# Side-chain changes in a minibinder against riboflavin synthase

The target, a bacterial riboflavin synthase: MFTGIIEEKGKISKILKGKVKKIHIQSRLENKKGDSISIQGTCLTVTDIDKKGFSVEAMRQTKGITTLSDWRVGDYVNLERALKINDRIGGHILLGHVDEIGKLIRIKGNEYFFQVNTKSSKYLIPKGSIGINGVSLTINTISRNIFSVCLIPFTLDNTTLGNLKIGSFVNIEYDYLVKILIYKTL

The starting 65-residue binder: GKEERRRAAIEFLKAAYKKAFAQANIILEFEKKQGKGKEAAPILKEIVQKLMGEVAAEVLEQLKQ

Here is the predicted structure of the unmutated complex.
């Protein structure tokens, strides 16, 4: 489990292709083999550790619903280690289970507008929580399948959200409580 | 020590409950405005209880380490 408060922007330094993608990330975070870590909002397991960072394996055997297939050596990714007893709880609870890819379609000042699938509009709650590339954010406005968030300079400076351009794709995780509520009321 | 870890676990769980209830209240207020508050309230309570049970189990596993 995660909070959507990014600890570091890691740099992808190696990708080995195959049925199982092996990805090395340069990072100053202290990890242990077997740990869960959120990478751009995707929960993955640490498989190896070296002096410059850590490696994960993505067991993607079907079509992806995340931006992981587009990751390249040199890309920066948001990193957050799994919740530990001594951690402060900011943001909201994120599982690191990306629901879909969204698209940045407009920027107006500090307000960033994202488009999601039209059938996912039901998961958008005014003033509710959402995960974008693993960052916990509050929904500002909603119009059908378009929502906005307000990004302050701290968030832009300390996460990959500061690197987004109009047309950029992002990992979306909807609020766990909302997803389960909708499921139970179908 | 052991006592310090147990105290930290309690404070962590308190903070997690507070966050989950705050999020549930935002969702409940939206559902009330849609005329669905009576249906949503007990379901949201159940969902939060289940989620916090999973958090507590994870915390207990960390205390064994």
């Amino acid at each position: 489990m995660f909070t959507g408060i990014i600890e570091e922007k890691g740099k992808i330094s190696k990708i080995l292709k195959g049925k199982v993608k092996k990805i090395h990330i340069q990072s100053r975070l202290e990890n242990k083999k077997g740990d869960s870590i959120s990478i751009q909002g995707t929960c993955l397991t640490v498989t190896d550790i070296d002096k410059k960072g850590f490696s994960v394996e993505a067991m993607r055997q079907t079509k992806g619903i995340t931006t992981l297939s587009d990751w390249r050596v040199g890309d920066y990714v948001n990193l957050e280690r799994a919740l530990k007893i001594n951690d402060r709880i900011g943001g909201h609870i994120l599982l690191g289970h990306v629901d879909e890819i969204g698209k940045l379609i407009r920027i107006k000042g500090n307000e960033y507008f994202f488009q999601v699938n039209t059938k996912s509009s039901k998961y958008l709650i005014p003033k509710g929580s959402i995960g974008i590339n693993g960052v916990s954010l509050t929904i500002n406005t909603i119009s059908r399948n378009i929502f906005s968030v307000c990004l302050i300079p701290f968030t832009l400076d300390n996460t990959t959200l500061g690197n987004l351009k109009i047309g950029s794709f992002v990992n979306i995780e909807y609020d766990y409580l909302v997803k389960i509520l909708i499921y139970k009321t179908l | 020590g052991k006592e310090e870890r147990r105290r930290a676990a309690i404070e962590f769980l308190k903070a997690a409950y507070k966050k989950a209830f705050a999020q549930a209240n935002i969702i409940l207020e939206f559902e009330k405005k849609q005329g669905k508050g009576k249906e949503a309230a007990p379901i949201l309570k159940e969902i939060v209880q289940k989620l916090m049970g999973e958090v507590a189990a994870e915390v207990l596993e960390q205390l064994k380490q």

The binder laid two helices across the site. On the target, this comprised a largely hydrophobic helix from Tyr176 to Thr185, a loop bearing Leu83, Ile85 and Ile89, the stretch from Ile125 to Lys127, and the N-terminal Met1.

None of these binders was made or tested; all structures and binding effects are computed. Each variant was compared with the best design so far.

## Ala8→Leu

Ala8→Leu was predicted to leave binding about unchanged. Both side chains, on the binder's first helix, only grazed the target's Ile85 and Asn86, so the extra bulk added no real packing. Alanine stayed.

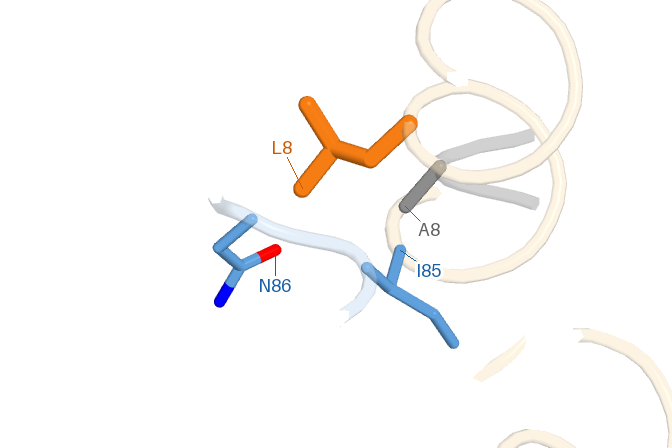
Ala8→Leu, with the old side chain in gray, the new one in orange, and target Ile85 and Asn86 in blue. Throughout, dashed lines are the polar contacts of just the one model drawn; the description keeps to bonds found in a majority of the models.

## Ile26→Ser

Our calculations indicated that Ile26→Ser disfavored complex formation. This first-helix isoleucine rested against the target's Lys127, which serine hardly reached. Lysine has a hydrocarbon stem, and covering it probably takes a larger, less polar side chain.

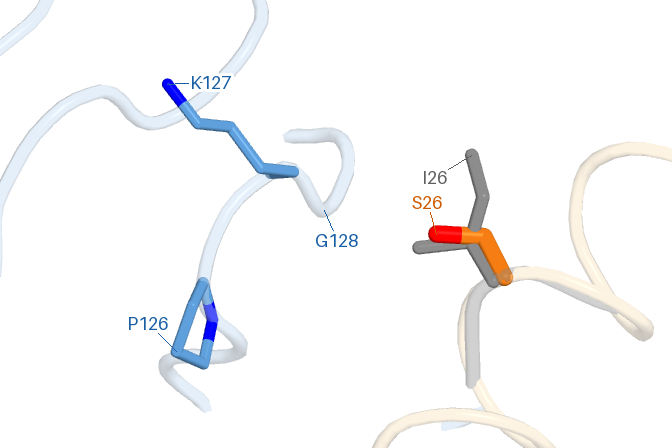
Ile26→Ser beside target Pro126, Lys127 and Gly128.

## Phe30→Leu

Here's my read on Phe30→Leu: probably a large loss in predicted affinity. Leucine met the same target residues as the ring, Ile125 and Pro126, so the contacts don't explain the drop.

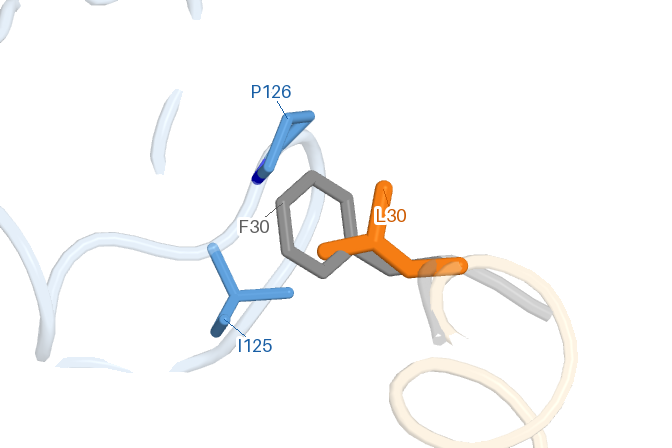
Phe30→Leu with target Ile125 and Pro126.

## Leu44→Phe

Between the best design so far and the Leu44→Phe variant, the better predicted binder was the former, by far. Leu44, on the binder's second helix, lay against the target's Leu181. The variant could not be placed reliably, though a lack of room for the ring is one possible cause.

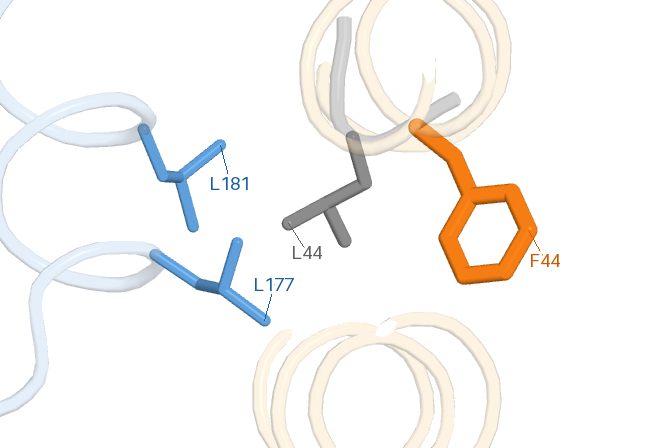
Leu44→Phe with target Leu177 and Leu181.

## Glu54→Leu

Relative to the best design so far, Glu54→Leu strengthened the modelled association. The second-helix glutamate had only brushed the target's Met1, whereas leucine settled against it. That hydrophobic pairing apparently outweighed the contacts lost elsewhere with target Ile85 and Thr185. The change was carried forward.

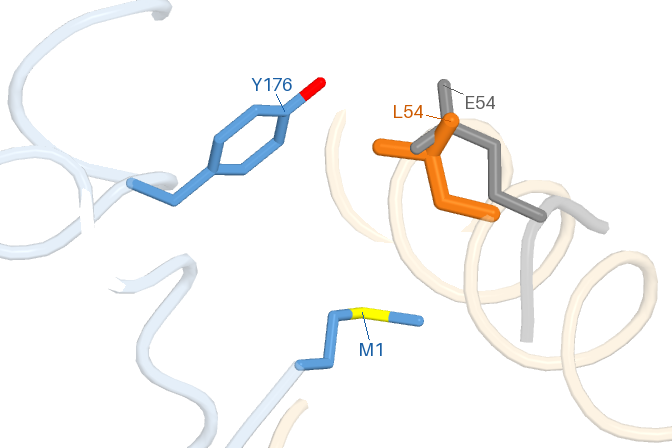
Glu54→Leu near target Met1 and Tyr176.

## Ala40→Glu

Ala40→Glu was predicted to weaken binding. Alanine, early in the second helix, sat just within reach of the target's Leu181; glutamate found no lasting partner. Packing shifted too: the first helix gained contacts, while binder residues 44, 47 and 48 each lost one with the target helix, which may explain the cost.

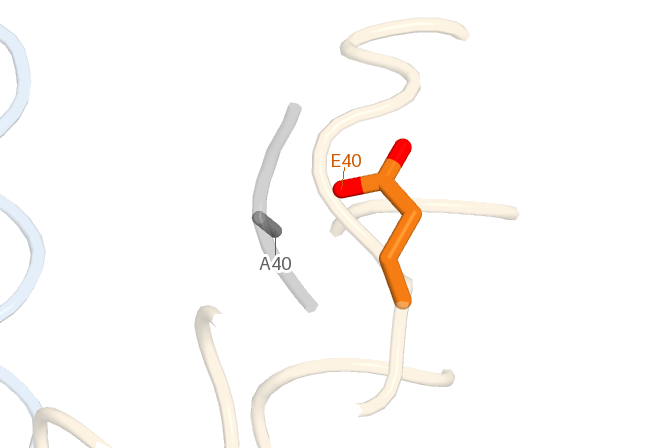
Ala40→Glu, with the old binder overlaid on the new pose and no target residue near enough to draw.

## Gln62→Phe

By our calculations, Gln62→Phe strongly disfavored complex formation. Near the binder's C-terminus, glutamine hydrogen-bonded to the backbone of target Leu83 and Ile85 and leaned on Lys84 and Ile85. Phenylalanine kept only the Ile85 packing. Its ring cannot replace those hydrogen bonds, the likely source of the loss.

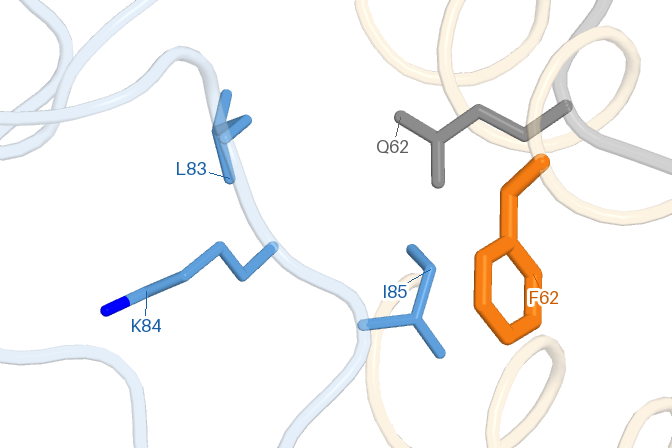
Gln62→Phe beside target Leu83, Lys84 and Ile85.

## Ile27→Gln

For Ile27→Gln, my read is a large drop in expected affinity. The first-helix isoleucine nestled against target Leu177 and Val178. Glutamine touched Val178 and Leu181 and hydrogen-bonded to the Val178 backbone, but let go of Leu177. That bond probably could not repay the cost of burying an amide among hydrophobic residues.

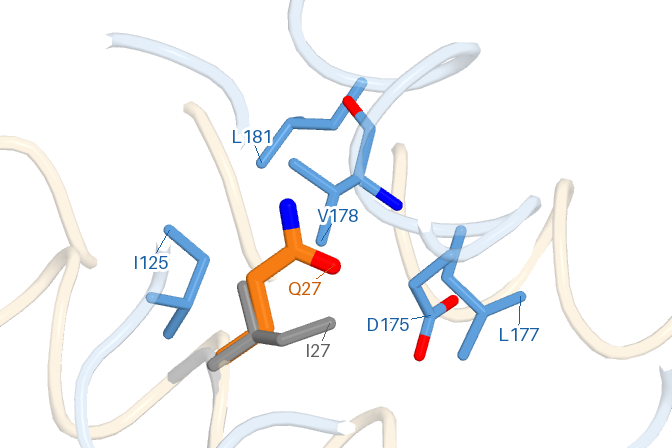
Ile27→Gln among target Ile125, Asp175, Leu177, Val178 and Leu181.

## Ile27→Trp

Of the Ile27→Trp variant and the best design so far, the latter was predicted to bind far better. Tryptophan yielded no trustworthy model of the complex, so its contacts are unknown. It may be too big for isoleucine's place beside target Leu177 and Val178.

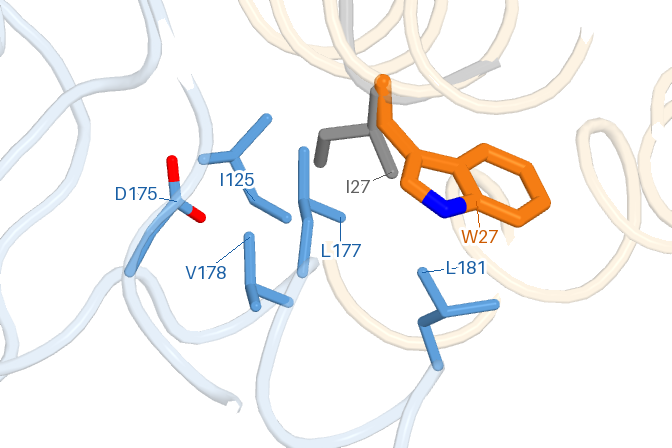
Ile27→Trp with target Ile125, Asp175, Leu177, Val178 and Leu181.

## Leu51→Lys

Leu51→Lys greatly weakened the computed association. Midway along the second helix, leucine bridged the target's Ile93, Tyr176 and Leu177. Lysine held only Tyr176, and binder Leu54 and Glu58 lost their packing against target Met1. A charge seems poorly suited to this hydrophobic cluster.

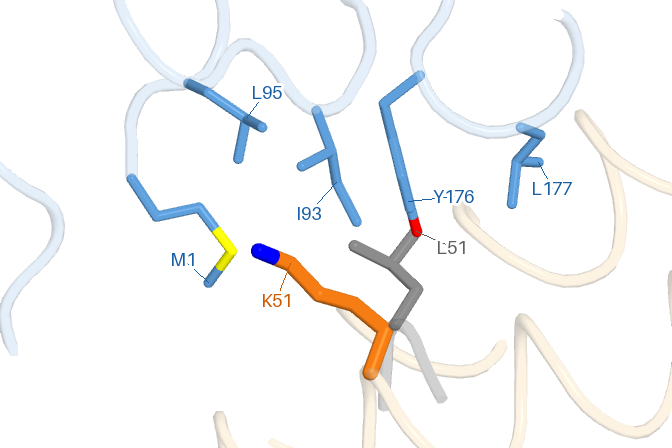
Leu51→Lys amid target Met1, Ile93, Leu95, Tyr176 and Leu177.

## Phe30→Asn

Phe30→Asn was predicted to make little difference to binding. Asparagine kept contact with the target's Ile125 and gave up Pro126. Why this was tolerated when leucine, which touched both, was not is unclear from the contacts. Phenylalanine stayed.

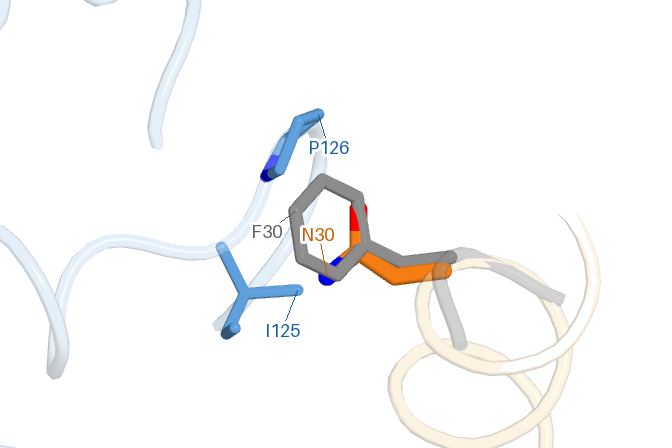
Phe30→Asn with target Ile125 and Pro126.

## Ile43→Lys

Our calculations indicated that Ile43→Lys was roughly neutral toward complex formation. On the second helix, lysine preserved the contact with target Leu181 and traded Lys184 for Thr185. Its hydrocarbon stem may have stood in for isoleucine. The change was not kept.

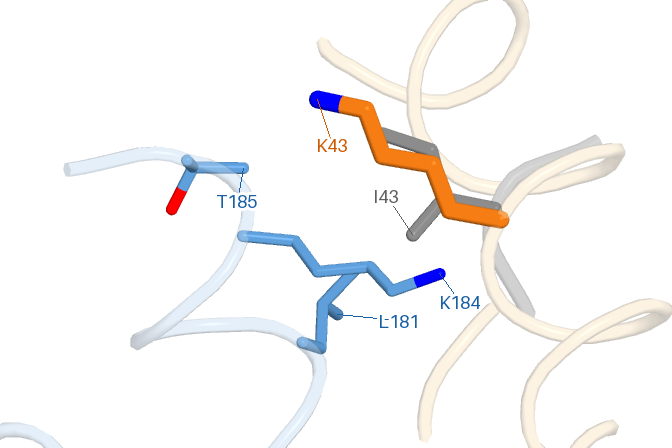
Ile43→Lys beside target Leu181, Lys184 and Thr185.

## Glu39→His

My read on Glu39→His: probably no real difference in predicted affinity. Histidine sat more fully against the target's Thr185 than glutamate had, but contact at this edge of the site seems to count for little. Glutamate remained.

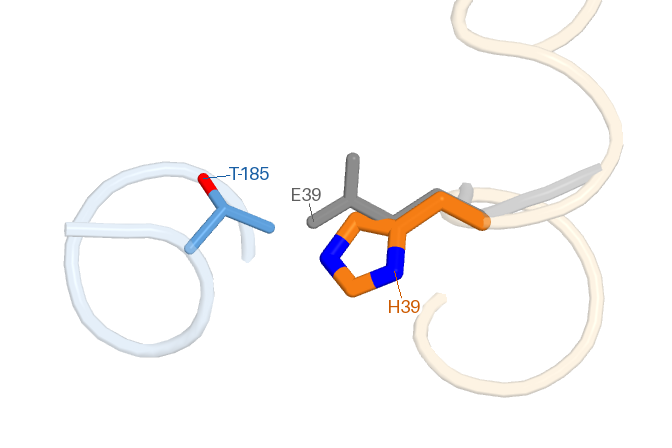
Glu39→His next to target Thr185.

## Lys50→Trp

Set against the Lys50→Trp variant, the best design so far remained the better predicted binder. The second-helix lysine skimmed target Tyr176, while tryptophan lay against Lys184. Despite added contacts elsewhere, binder Ile47 lost target Tyr176 and binder Leu54 lost Met1, so the ring may have unsettled its neighbors.

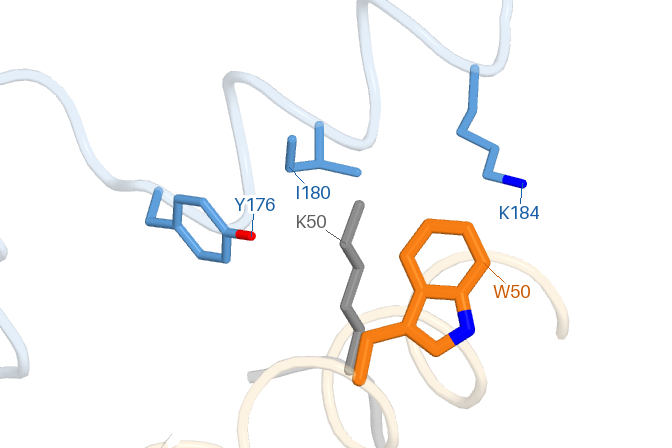
Lys50→Trp with target Tyr176, Ile180 and Lys184.

## Phe12→Leu

Compared with the best design so far, Phe12→Leu strengthened the predicted association. Leucine, on the first helix, retained the ring's target partners: Leu83, Ile85 and Ile89. Binder Ala9 and Leu63 also closed onto Ile85, and Ala15 onto Ile89, suggesting that the smaller side chain let the binder sit more snugly on this loop. The change joined Leu54.

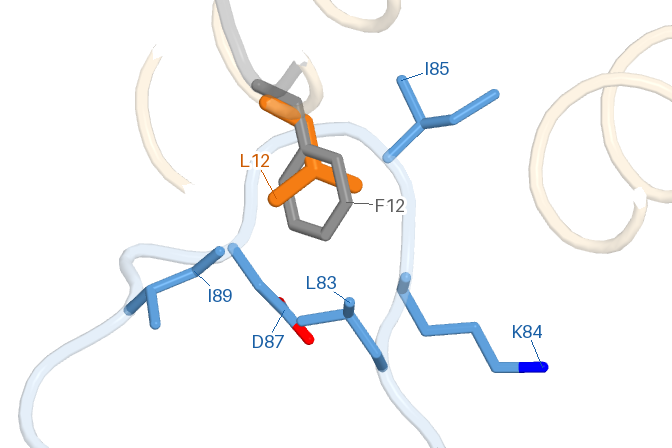
Phe12→Leu beside target Leu83, Lys84, Ile85, Asp87 and Ile89.

## Ile47→Ala

Ile47→Ala was predicted to strengthen binding. The second-helix isoleucine had touched target Tyr176, Leu177, Ile180, Leu181 and Lys184; alanine reached just Leu177 and Ile180. Binder Leu44 eased off Leu181, but binder Ile43 gained target Ile180 and Glu39 gained Thr185. Less bulk may have let the helices fit together more comfortably. Alanine was carried forward.

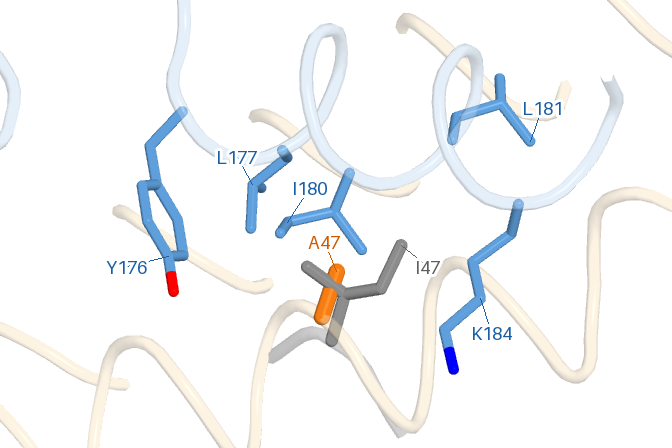
Ile47→Ala facing target Tyr176, Leu177, Ile180, Leu181 and Lys184.

## Leu44→Tyr

In our calculations, Leu44→Tyr heavily disfavored complex formation. Leucine now made only glancing contact with target Leu177 and Leu181, and tyrosine merely brushed Leu181. Binder residues 39, 43 and 48 all lost packing along the target helix. As with phenylalanine, the ring may have been too bulky.

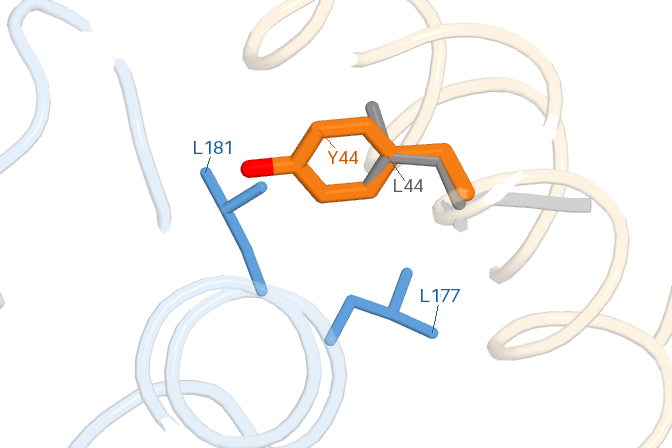
Leu44→Tyr with target Leu177 and Leu181.

## Lys50→Trp alongside Leu12 and Ala47

Between the updated best design and its Lys50→Trp variant, neither was predicted to bind clearly better. Tryptophan removed a positive charge near the target's Lys184 and rested on Ile180 and Lys184. Binder Ile43 lost Ile180, however, perhaps cancelling the benefit. Lysine stayed. The same change had been costly earlier, so its effect appears to depend on the surrounding sequence.

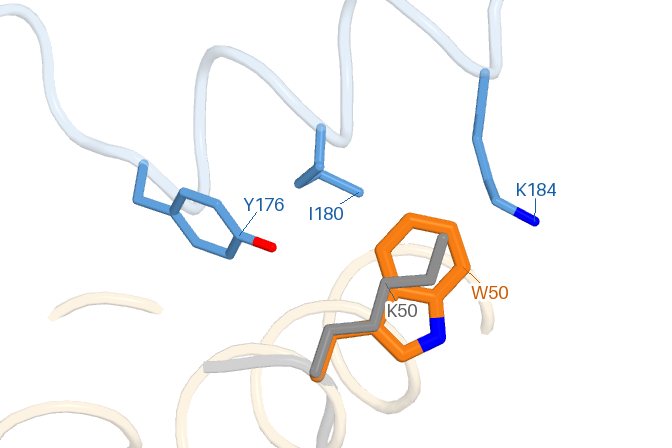
Lys50→Trp near target Tyr176, Ile180 and Lys184.

## Glu54→Leu, Phe12→Leu and Ile47→Ala together

The best design overall: GKEERRRAAIELLKAAYKKAFAQANIILEFEKKQGKGKEAAPILKEAVQKLMGLVAAEVLEQLKQ

With these three changes, it was predicted to bind far better than the start, and its interface was modelled with confidence.

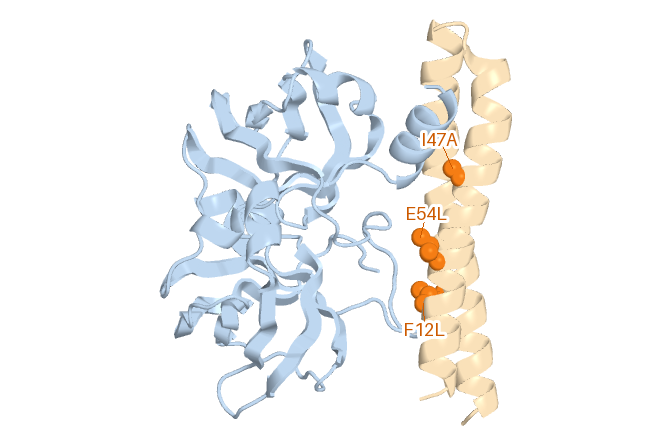
The final complex, with the target in pale blue, the binder in pale orange, and the side chains changed from the start as orange spheres.

## What this target wants from a binder

The predictions favor medium-sized hydrophobic side chains across much of the interface. Binder Ile27 and Leu51 cover the target helix around Leu177, Ile26 lies on target Lys127, Leu54 meets Met1, and Leu12 fits the loop around Ile85. At binder position 47, alanine is favored over isoleucine despite touching less.

The predictions also favor Gln62, whose amide bonds to the target's loop backbone. Other modelled polar links, including binder Gln23 to target Asp175 and binder Glu46 to target Lys184, were never varied.

Binder positions 8, 39 and 43 each tolerated the one substitution tried, while position 30 accepted asparagine but not leucine. The predictions argue against aromatic rings at 44 and 62, tryptophan or glutamine at 27, serine at 26, glutamate at 40 and lysine at 51. Tryptophan at 50 was neutral at best. Here, a side chain that fits appears to matter more than one that simply touches more of the target.